The target was the Holliday junction DNA helicase RuvB C-terminal domain-containing protein, from Bacteria; the chain used may be one domain of a longer protein. RuvB is the motor that helps drive branch migration of Holliday junctions during DNA recombination.

Target sequence: NNEELALILQKAALKLNKNCEEKAALEIAKRSRSTPRIALRLLKRVRDFADVNDEENISLVRAYEALNSLGVNERGFDSMDLRYLELLTSAKGKAMGLASIAAALSEDENTVEDVIEPYLLANGYIERTAKGRIAS

The binder was a 94-residue minibinder built from helices.

Starting design: SQETFDAVVEELIERLRERIERLPEARGRLARRLERLHRRLTAENGGRFRRVTRADVRELMRIARDVIRAARRAGEPREERAARSALRVLEIAQ

The predicted pose of the binder on its target:
Amino acid sequence: NNEELALILQKAALKLNKNCEEKAALEIAKRSRSTPRIALRLLKRVRDFADVNDEENISLVRAYEALNSLGVNERGFDSMDLRYLELLTSAKGKAMGLASIAAALSEDENTVEDVIEPYLLANGYIERTAKGRIAS
Amino acid sequence: SQETFDAVVEELIERLRERIERLPEARGRLARRLERLHRRLTAENGGRFRRVTRADVRELMRIARDVIRAARRAGEPREERAARSALRVLEIAQ
């Protein structure tokens, strides 16, 4: 759950030489919908914003700034976004074709391409290549 | 969520208060403006923030801009950077 993931994020932040405030860790966890690999990726981006501000703490203010600047909306990824991203993350950099993704998600290709992908593409979470889609 | 946004604004007010304390020539005027806004946010909700409105954000942005100017005039680059950081967060929230 979000509370357990927030504790994991606080421990991970120490390895990044940051003290992550509880509220900040909870916000990152919520926006990743408790998906650990996504949350850890987001934590590293938030750390970069804290570094730009010469801050040893990752505060709620910094997490809010970072997540919004990166296009992760206040509600976070919805469940389909997370399923999509987990598919590509599990492929470990290998491209997946639209048909394969649609089948895995039990969705029409049009829904995947026109409804799900635009948000993820616009914000740089995925790329379309000649061989298919990859996680960015 | 509105709760996260209200908490962010509350923290930004605290950060700006700290910057203002370090700018003695402008401190009185800027502190009064900031505390007036803070009182409007807390007066009718038992000391807790009421829902922060776009008008509240705009006023806080105006205060932040004045803090930036005061810090620059005082030769206080650390205070200027902190106030500019607060302004950027408010701009993102718009």
């Amino acid at each position: 759950n979000n509370e357990e993931l927030a504790l994991i994020l606080q421990k991970a932040a120490l390895k990044l030489n940051k003290n992550c405030e509880e509220k900040a860790a909870l916000e990152i966890a919520k926006r990743s919908r408790s998906t650990p690999r996504i949350a850890l990726r987001l934590l590293k981006r938030v750390r970069d914003f804290a570094d730009v501000n010469d801050e040893e703490n990752i505060s709620l203010v910094r997490a809010y700034e970072a997540l919004n600047s990166l296009g992760v909306n206040e509600r976070g990824f919805d469940s389909m976004d997370l399923r999509y991203l987990e598919l590509l993350t599990s492929a470990k950099g290998k491209a997946m074709g639209l048909a394969s993704i649609a089948a895995a998600l039990s969705e029409d290709e049009n829904t995947v391409e026109d409804v799900i992908e635009p948000y993820l593409l616009a914000n740089g979470y995925i790329e379309r290549t000649a061989k298919g889609r990859i996680a960015s | 969520s509105q709760e996260t946004f209200d908490a962010v604004v509350e923290e930004l007010i605290e950060r700006l208060r700290e910057r203002i304390e370090r700018l003695p020539e402008a401190r009185g005027r800027l502190a009064r403006r900031l505390e007036r806004l803070h009182r409007r946010l807390t007066a009718e909700n038992g000391g807790r923030f009421r829902r922060v409105t776009r008008a509240d954000v705009r006023e806080l942005m105006r205060i932040a801009r004045d803090v930036i100017r005061a810090a620059r005039r005082a030769g206080e680059p650390r205070e200027e950077r902190a106030a500019r950081s607060a302004l950027r967060v408010l701009e993102i929230a718009q």

Two of its helices, the first and the fourth, faced the target. On helix 1, Val8, Glu11 and Leu12 formed a nonpolar strip: Val8 lay against the target's Leu60 and Tyr64, while Glu11 and Leu12 lay against its Val61. Glu11 also sat near the target's Glu21, a like charge. Thr4 hydrogen-bonded to the target's Glu27, and the backbone of Ser1, in the loop before the helix, did so to Glu74. Arg15 formed a salt bridge with the target's Glu55, hydrogen-bonded to Ser59 and covered Val61, despite the nearby positive charge of Arg62.

On helix 4, Ser85 hydrogen-bonded to the target's Asn53 and Arg62, and Arg88 formed a salt bridge with Glu65. Val89 packed against Val61, Tyr64 and Glu65, Ile92 against Glu65 and Asn68, and Ala93 against Tyr64.

Structures and binding effects alike were calculated, never measured. Each mutant below was compared with the template, the best design up to that point.

### Mutant 1: E11D, S85K, R88M, I92L

This mutant changed four interface residues. Glu11 touched the target's Val61, Ser85 hydrogen-bonded to Asn53 and Arg62, Arg88 paired with Glu65, and Ile92 packed on Glu65 and Asn68. Should the binder carry these four mutations, the prediction ran, its affinity for the target would fall far. The template stayed as it was. The model could not place the mutant reliably, so its new contacts are unknown. One likely contributor was R88M, which removed the positive charge facing Glu65.

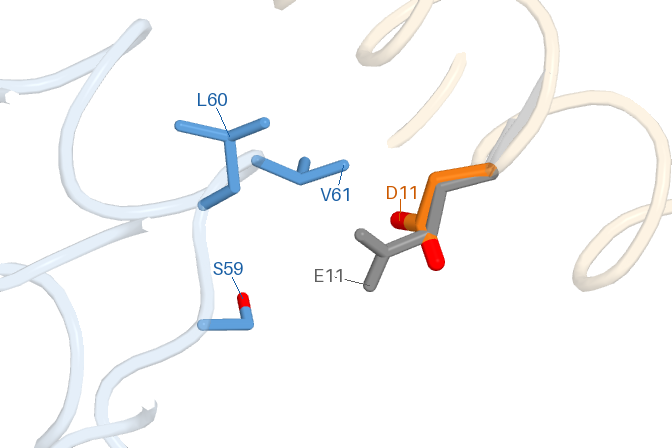
Close-up of E11D laid onto the template's pose, with the old side chain in gray, the new one in orange and the target's Ser59, Leu60 and Val61 in blue. In every panel, a dashed line is a polar contact in that particular model; the text follows the consensus of the predictions, so the two can differ.

### Mutant 2: F5R

Phe5, on helix 1, made only slight contact with the target's Tyr64. Modeling suggested that, upon F5R, the binder gained affinity for the target, and the mutant became the new template. Arg5 itself touched Tyr64 as lightly as Phe5 had. The visible changes were on helix 4, where Arg88 now also hydrogen-bonded to the target's Asn53 and Ile92 reached Tyr64. These added contacts may account for the gain, though they do not show how a change at position 5 produced them.

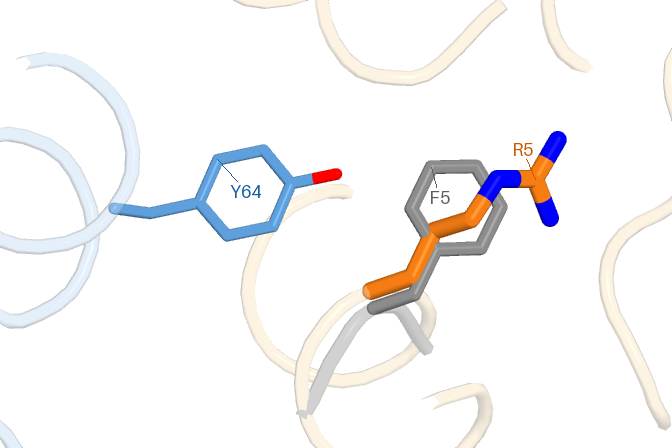
Close-up of F5R with the target's Tyr64.

### Mutant 3: A7P, S85R, R88N, A93L

Ala7, on helix 1, grazed the target's Leu60. On helix 4, Ser85 hydrogen-bonded to Asn53 and Arg62, Arg88 bound Asn53 and Glu65, and Ala93 packed on Tyr64. The interface with the target after these four mutations was, by prediction, far less stable, and the template was kept. No trustworthy placement emerged for the mutant. A plausible reason is charge: S85R brought a positive side chain toward the target's Arg62, while R88N removed the one that paired with Glu65.

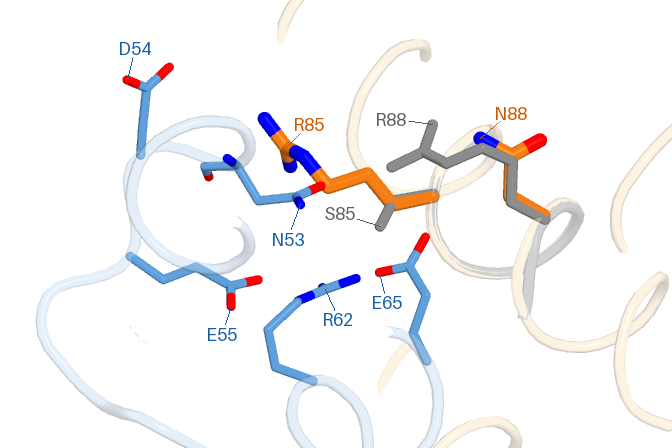
Close-up of S85R and R88N laid onto the template's pose, with the target's Asn53, Asp54, Glu55, Arg62 and Glu65.

### Mutant 4: R5M, R15Y, S85R, V89Y

Here the recently gained Arg5, which barely met the target's Tyr64, was changed along with three closer residues. Arg15 held Glu55 and Ser59 and covered Val61; Ser85 hydrogen-bonded to Asn53 and Arg62; Val89 packed on Val61, Tyr64 and Glu65. Should the binder carry all four mutations, its affinity for the target was predicted to fall far, so the template did not change. The modeled pose was too uncertain to read. Tyrosine is uncharged, so R15Y probably cost the salt bridge with Glu55.

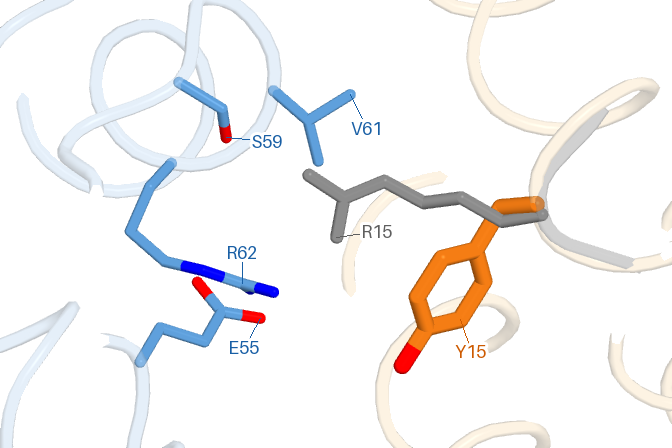
Close-up of R15Y laid onto the template's pose, with the target's Glu55, Ser59, Val61 and Arg62.

### Mutant 5: D66E

Asp66 sat on helix 3, with no lasting contact to the target. Modeling suggested that, upon D66E, the binder retained about the same affinity for the target. With no clear gain, the mutation was not carried forward. Glu66 did not touch the target either, although Arg88 lost its hydrogen bond to the target's Asn53. The small effect fits a swap between two acidic residues away from the interface, and it hints that this hydrogen bond counted for little by itself.

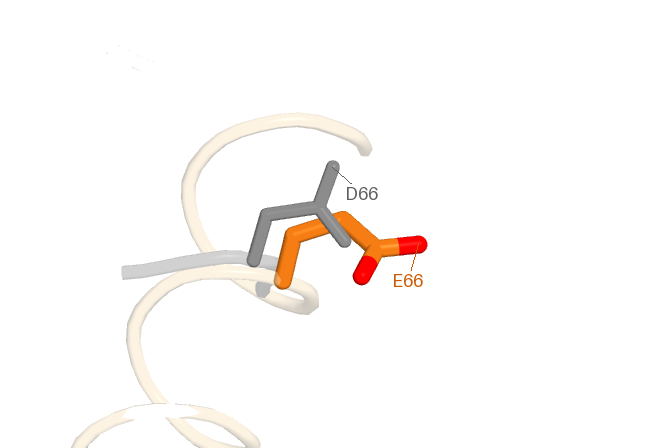
Close-up of D66E, with no target residue near enough to be drawn.

### Mutant 6: V8E

Val8, on helix 1, packed against the target's Leu60 and Tyr64. The interface with the target after V8E was predicted to be far less stable, and the template stood. The model had no dependable position for the mutant. Because this was a single mutation, the loss belongs to it alone. The likely reason is that glutamate put a negative charge where a small nonpolar side chain had rested on largely nonpolar neighbors.

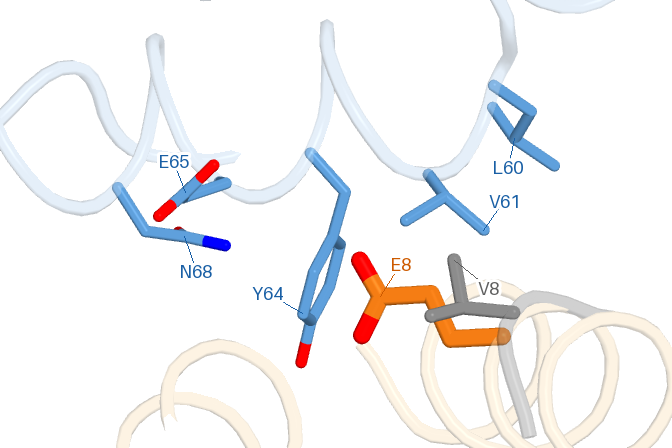
Close-up of V8E laid onto the template's pose, with the target's Leu60, Val61, Tyr64, Glu65 and Asn68.

### Mutant 7: E11N

Glu11, one helical turn further along from Val8's neighborhood, touched the target's Val61 and sat near the like-charged Glu21. Asparagine is similar in size but neutral. Should the binder carry E11N, its affinity for the target was nonetheless predicted to fall far, and the mutation was dropped. The placement became unreliable. Relieving a repulsion with Glu21 might have been expected to help, so the contacts do not explain why this position needed its glutamate.

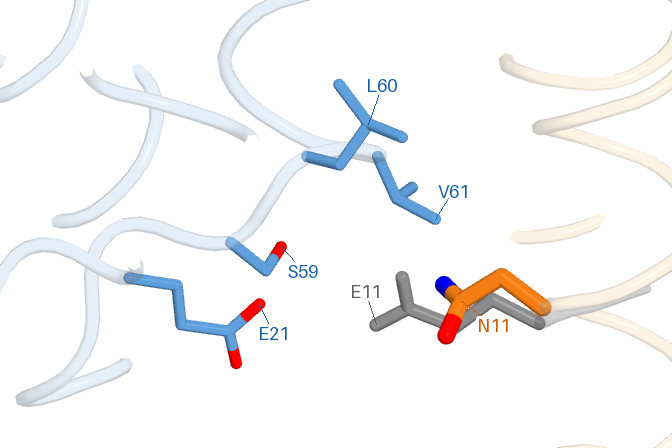
Close-up of E11N laid onto the template's pose, with the target's Glu21, Ser59, Leu60 and Val61.

### Mutant 8: R15K

Arg15 bridged to the target's Glu55, hydrogen-bonded to Ser59 and packed on Val61, with Arg62 close by. Lysine kept the positive charge. Modeling suggested that, upon R15K, the binder lost much of its affinity for the target, leaving the template in place. The binder settled in a different pose, in which Lys15 packed on the target's Val52 and Asn53 and hydrogen-bonded to Asn53, still near Arg62. Positive charge alone was apparently not enough here, since lysine did not preserve arginine's contacts with Glu55 and Ser59.

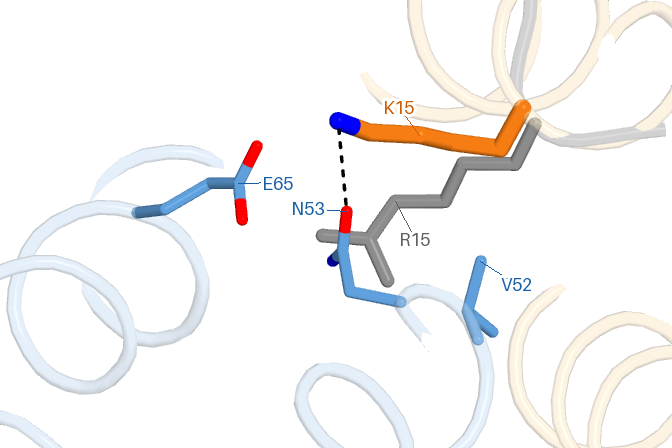
Close-up of R15K with the old binder laid onto the new pose, and the target's Val52, Asn53 and Glu65.

### Mutant 9: R29D, L30A, R39D, I92A

Three of these mutations lay on helix 2, where Arg29, Leu30 and Arg39 had no steady contact with the target. The fourth replaced Ile92, on helix 4, which packed on Tyr64, Glu65 and Asn68. The interface with the target after the four mutations was predicted to be far less stable, and the template was retained. The helix 2 replacements still touched nothing on the target, Ala92 only brushed Tyr64 and Asn68, and Arg88 lost its hydrogen bond to Asn53. Alanine's smaller size probably explains the thinner contact at position 92, but the share of each mutation in the loss is unknown.

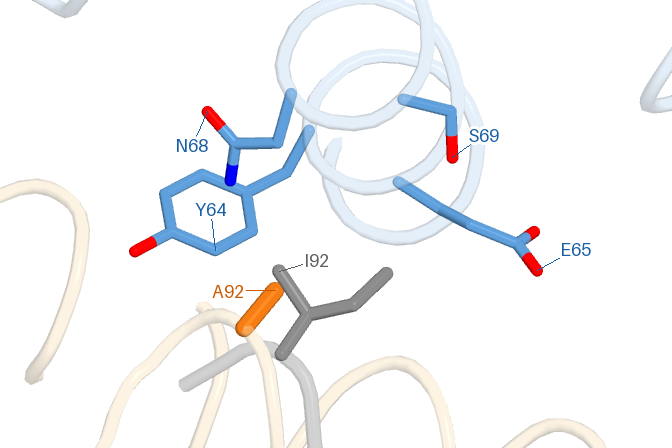
Close-up of I92A with the target's Tyr64, Glu65, Asn68 and Ser69.

### Mutant 10: T4Y, E11R, S85Q, V89R

Thr4 hydrogen-bonded to the target's Glu27 and packed on it and Tyr64. Glu11 touched Val61, Ser85 hydrogen-bonded to Asn53 and Arg62, and Val89 packed on Val61, Tyr64 and Glu65. Should the binder carry this set, its affinity for the target was predicted to drop far; the template held its place. The mutant's pose could not be trusted. V89R may have contributed by putting a long, charged side chain where a compact nonpolar one had packed.

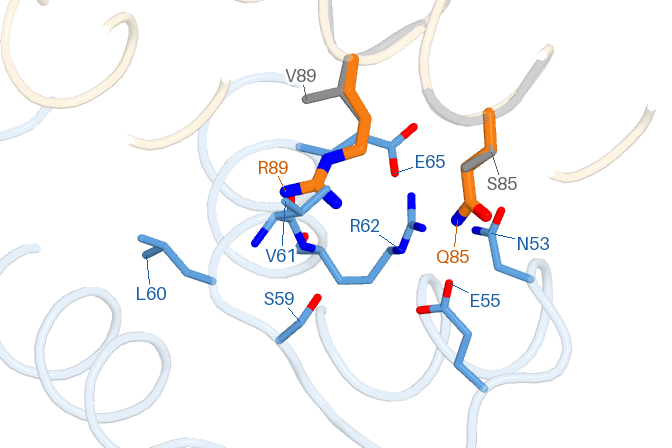
Close-up of V89R and S85Q laid onto the template's pose, with the target's Asn53, Glu55, Ser59, Leu60, Val61, Arg62 and Glu65.

### Mutant 11: R5Y, V89S, I92T, A93V

Arg5 made slight contact with the target's Tyr64. The other three residues formed the nonpolar side of helix 4: Val89 against Val61, Tyr64 and Glu65, Ile92 against Tyr64, Glu65 and Asn68, and Ala93 against Tyr64. Modeling suggested that, upon these mutations, the binder lost a great deal of affinity for the target, and none was adopted. Its placement was left in doubt. V89S and I92T both exchanged nonpolar side chains for polar ones, which probably weakened the packing.

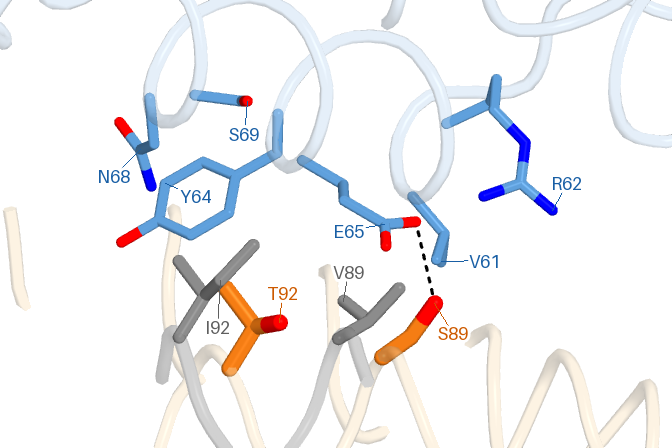
Close-up of V89S and I92T with the target's Val61, Arg62, Tyr64, Glu65, Asn68 and Ser69.

### Mutant 12: R5H, E11L, R15L, V89I

This set made the interface greasier. Arg5 grazed the target's Tyr64, Glu11 touched Val61, Arg15 held Glu55 and Ser59, and Val89 packed on Val61, Tyr64 and Glu65. The interface with the target after these mutations was, as modeled, far less stable, so the template remained. No firm pose was found. Leucine at position 15 could still be nonpolar cover for Val61 but could not pair with Glu55, a likely part of the loss.

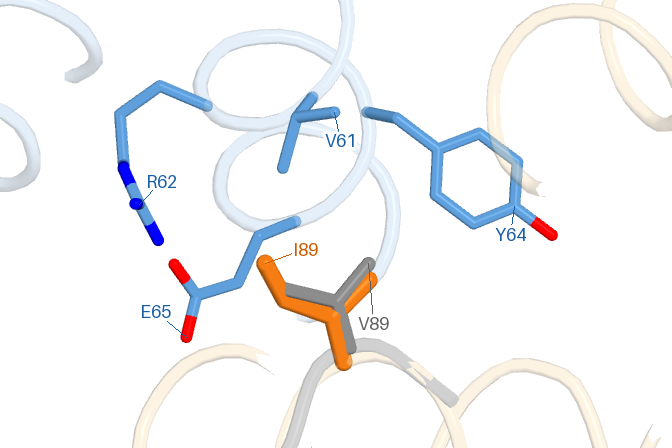
Close-up of V89I laid onto the template's pose, with the target's Val61, Arg62, Tyr64 and Glu65.

### Mutant 13: A7S, V8A, R88D, V89Q

Ala7 and Val8 lay along helix 1, the first grazing the target's Leu60 and the second packed on Leu60 and Tyr64. On helix 4, Arg88 paired with Glu65 and hydrogen-bonded to Asn53, and Val89 packed on Val61, Tyr64 and Glu65. Should the binder carry all four mutations, its affinity for the target was expected to fall far, and the template was unchanged. The model gave no reliable arrangement. R88D probably hurt, since it turned an attraction to Glu65 into a meeting of two negative charges.

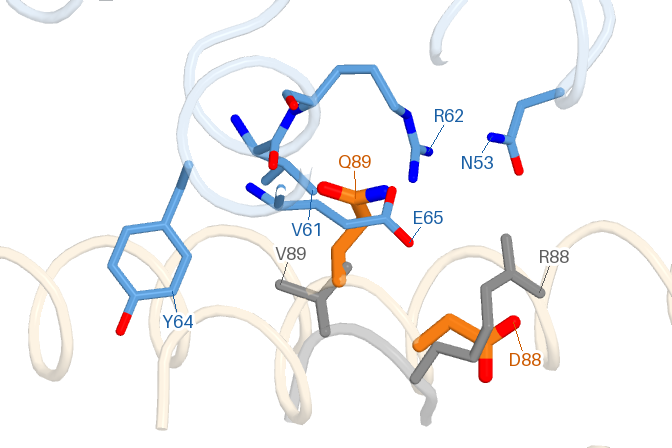
Close-up of V89Q and R88D laid onto the template's pose, with the target's Asn53, Val61, Arg62, Tyr64 and Glu65.

### Mutant 14: T4M, E11A, R88I, I92T

Thr4 hydrogen-bonded to the target's Glu27, Glu11 touched Val61, Arg88 engaged Asn53 and Glu65, and Ile92 packed on Tyr64, Glu65 and Asn68. Modeling suggested that, upon the four mutations, the binder lost affinity for the target by a wide margin. They were not kept. Where the mutant would sit was unclear. Isoleucine carries no charge, so R88I probably gave up the salt bridge with Glu65, though the other three changes may have mattered too.

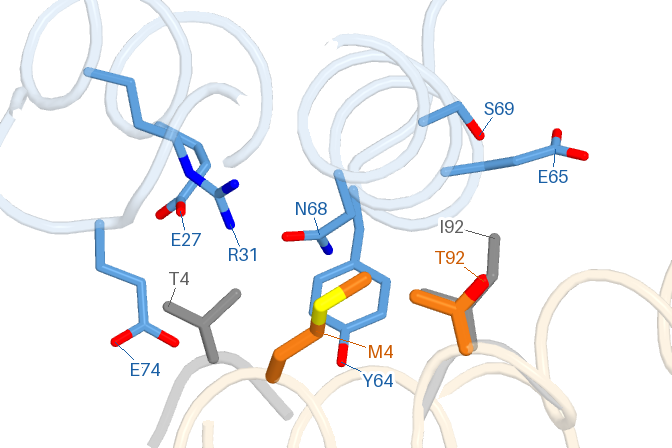
Close-up of I92T and T4M laid onto the template's pose, with the target's Glu27, Arg31, Tyr64, Glu65, Asn68, Ser69 and Glu74.

### Mutant 15: T4S, A7R, R15V, V89T

Thr4 hydrogen-bonded to the target's Glu27, Ala7 skimmed Leu60, Arg15 bound Glu55 and Ser59, and Val89 packed on Val61, Tyr64 and Glu65. The interface with the target after this set was predicted to be far less stable, and the template carried on. The computed pose was again not dependable. The mildest swap, T4S, kept a hydroxyl group; R15V, by contrast, removed the charge that paired with Glu55 and is the likelier culprit.

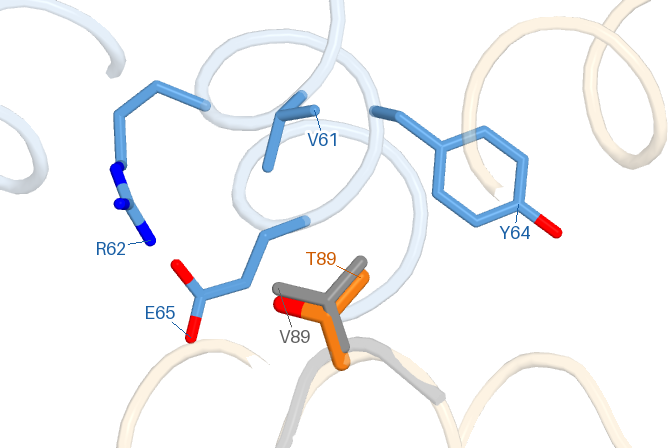
Close-up of V89T laid onto the template's pose, with the target's Val61, Arg62, Tyr64 and Glu65.

### Mutant 16: Q2E, E18R, R19L, D66E

None of the four original residues had steady contact with the target: Gln2, Glu18 and Arg19 were on helix 1, and Asp66 on helix 3. Should the binder carry these mutations, its affinity for the target was predicted to rise, and the mutant became the new template. Glu2 only grazed the target's Glu74, the other three new residues touched nothing there, and Glu11 no longer sat close to Glu21. That eased repulsion may have helped, but the contacts explain little. D66E had made almost no difference alone; the other three mutations were never separated.

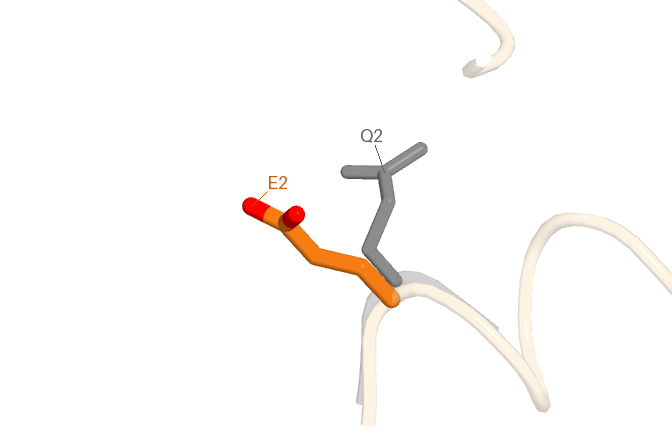
Close-up of Q2E, with no target residue near enough to be drawn.

### Mutant 17: V8R, L12V, R15Y, A93W

In the new template, Val8 packed on the target's Leu60, Val61 and Tyr64, and Leu12 on Val61. Arg15 held Glu55 and Ser59, and Ala93 packed on Tyr64. Modeling suggested that, upon these mutations, the binder lost affinity for the target, and heavily; the template was not replaced. The mutant had no settled pose. V8R probably contributed by placing a charge in the nonpolar strip, as V8E had done with the opposite sign.

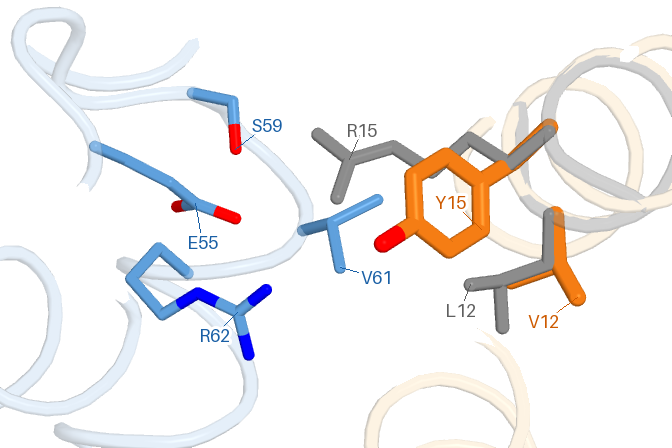
Close-up of R15Y and L12V laid onto the template's pose, with the target's Glu55, Ser59, Val61 and Arg62.

### Mutant 18: T4I, G28R, S85T, I92A

Thr4 hydrogen-bonded to the target's Glu27, Ser85 to Asn53 and Arg62, and Ile92 packed on Tyr64, Glu65 and Asn68. Gly28, on helix 2, had no steady contact. The interface with the target after the four mutations was predicted to be far less stable, and the template again stayed. The model could not settle on a pose. Isoleucine has no polar side-chain group, so T4I probably cost the hydrogen bond to Glu27, but the set does not reveal which change weighed most.

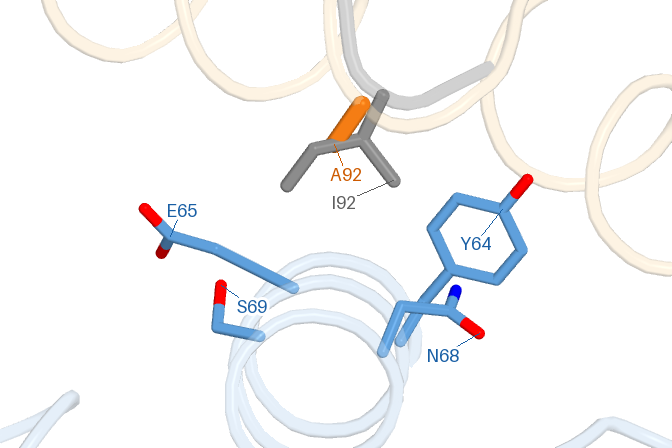
Close-up of I92A laid onto the template's pose, with the target's Tyr64, Glu65, Asn68 and Ser69.

### The final design and what the target wants

The best design overall was mutant 16, which carried F5R, Q2E, E18R, R19L and D66E. It was predicted to bind far better than the starting design, through a confidently modeled interface.

Final design: SEETRDAVVEELIERLRRLIERLPEARGRLARRLERLHRRLTAENGGRFRRVTRADVRELMRIAREVIRAARRAGEPREERAARSALRVLEIAQ

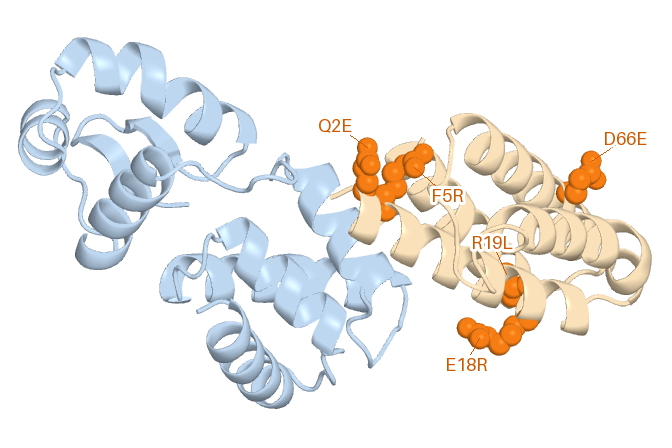
The whole final complex, with the target in pale blue, the binder in pale orange and the side chains that differ from the start as orange spheres.

The predictions favor a binder that sets two helices against the target's Leu60, Val61 and Tyr64 and meets the acidic residues around them with well-placed positive charge. The clearest lessons come from single mutations. Position 8 wants a small nonpolar side chain and should not be given a charge. Position 15 wants arginine specifically: lysine shifted the pose, and tyrosine, leucine and valine appeared only in losing sets. Position 11 wants its glutamate, though the contacts do not say why.

Elsewhere the advice is more tentative, because the mutations came in groups. Arg88 is best kept opposite Glu65, as every set that removed its charge was predicted to lose heavily. Ser85, Val89, Ile92 and Ala93 on helix 4, and Thr4 and Leu12 on helix 1, are also safest unchanged, since no set that altered them held its ground. For Val89, that included larger, smaller, polar and charged replacements.

Both predicted gains came from positions with slight or no contact: F5R alone, then the group Q2E, E18R, R19L and D66E. For this target, the predictions favor leaving the central contacts intact and looking for improvement around their edges.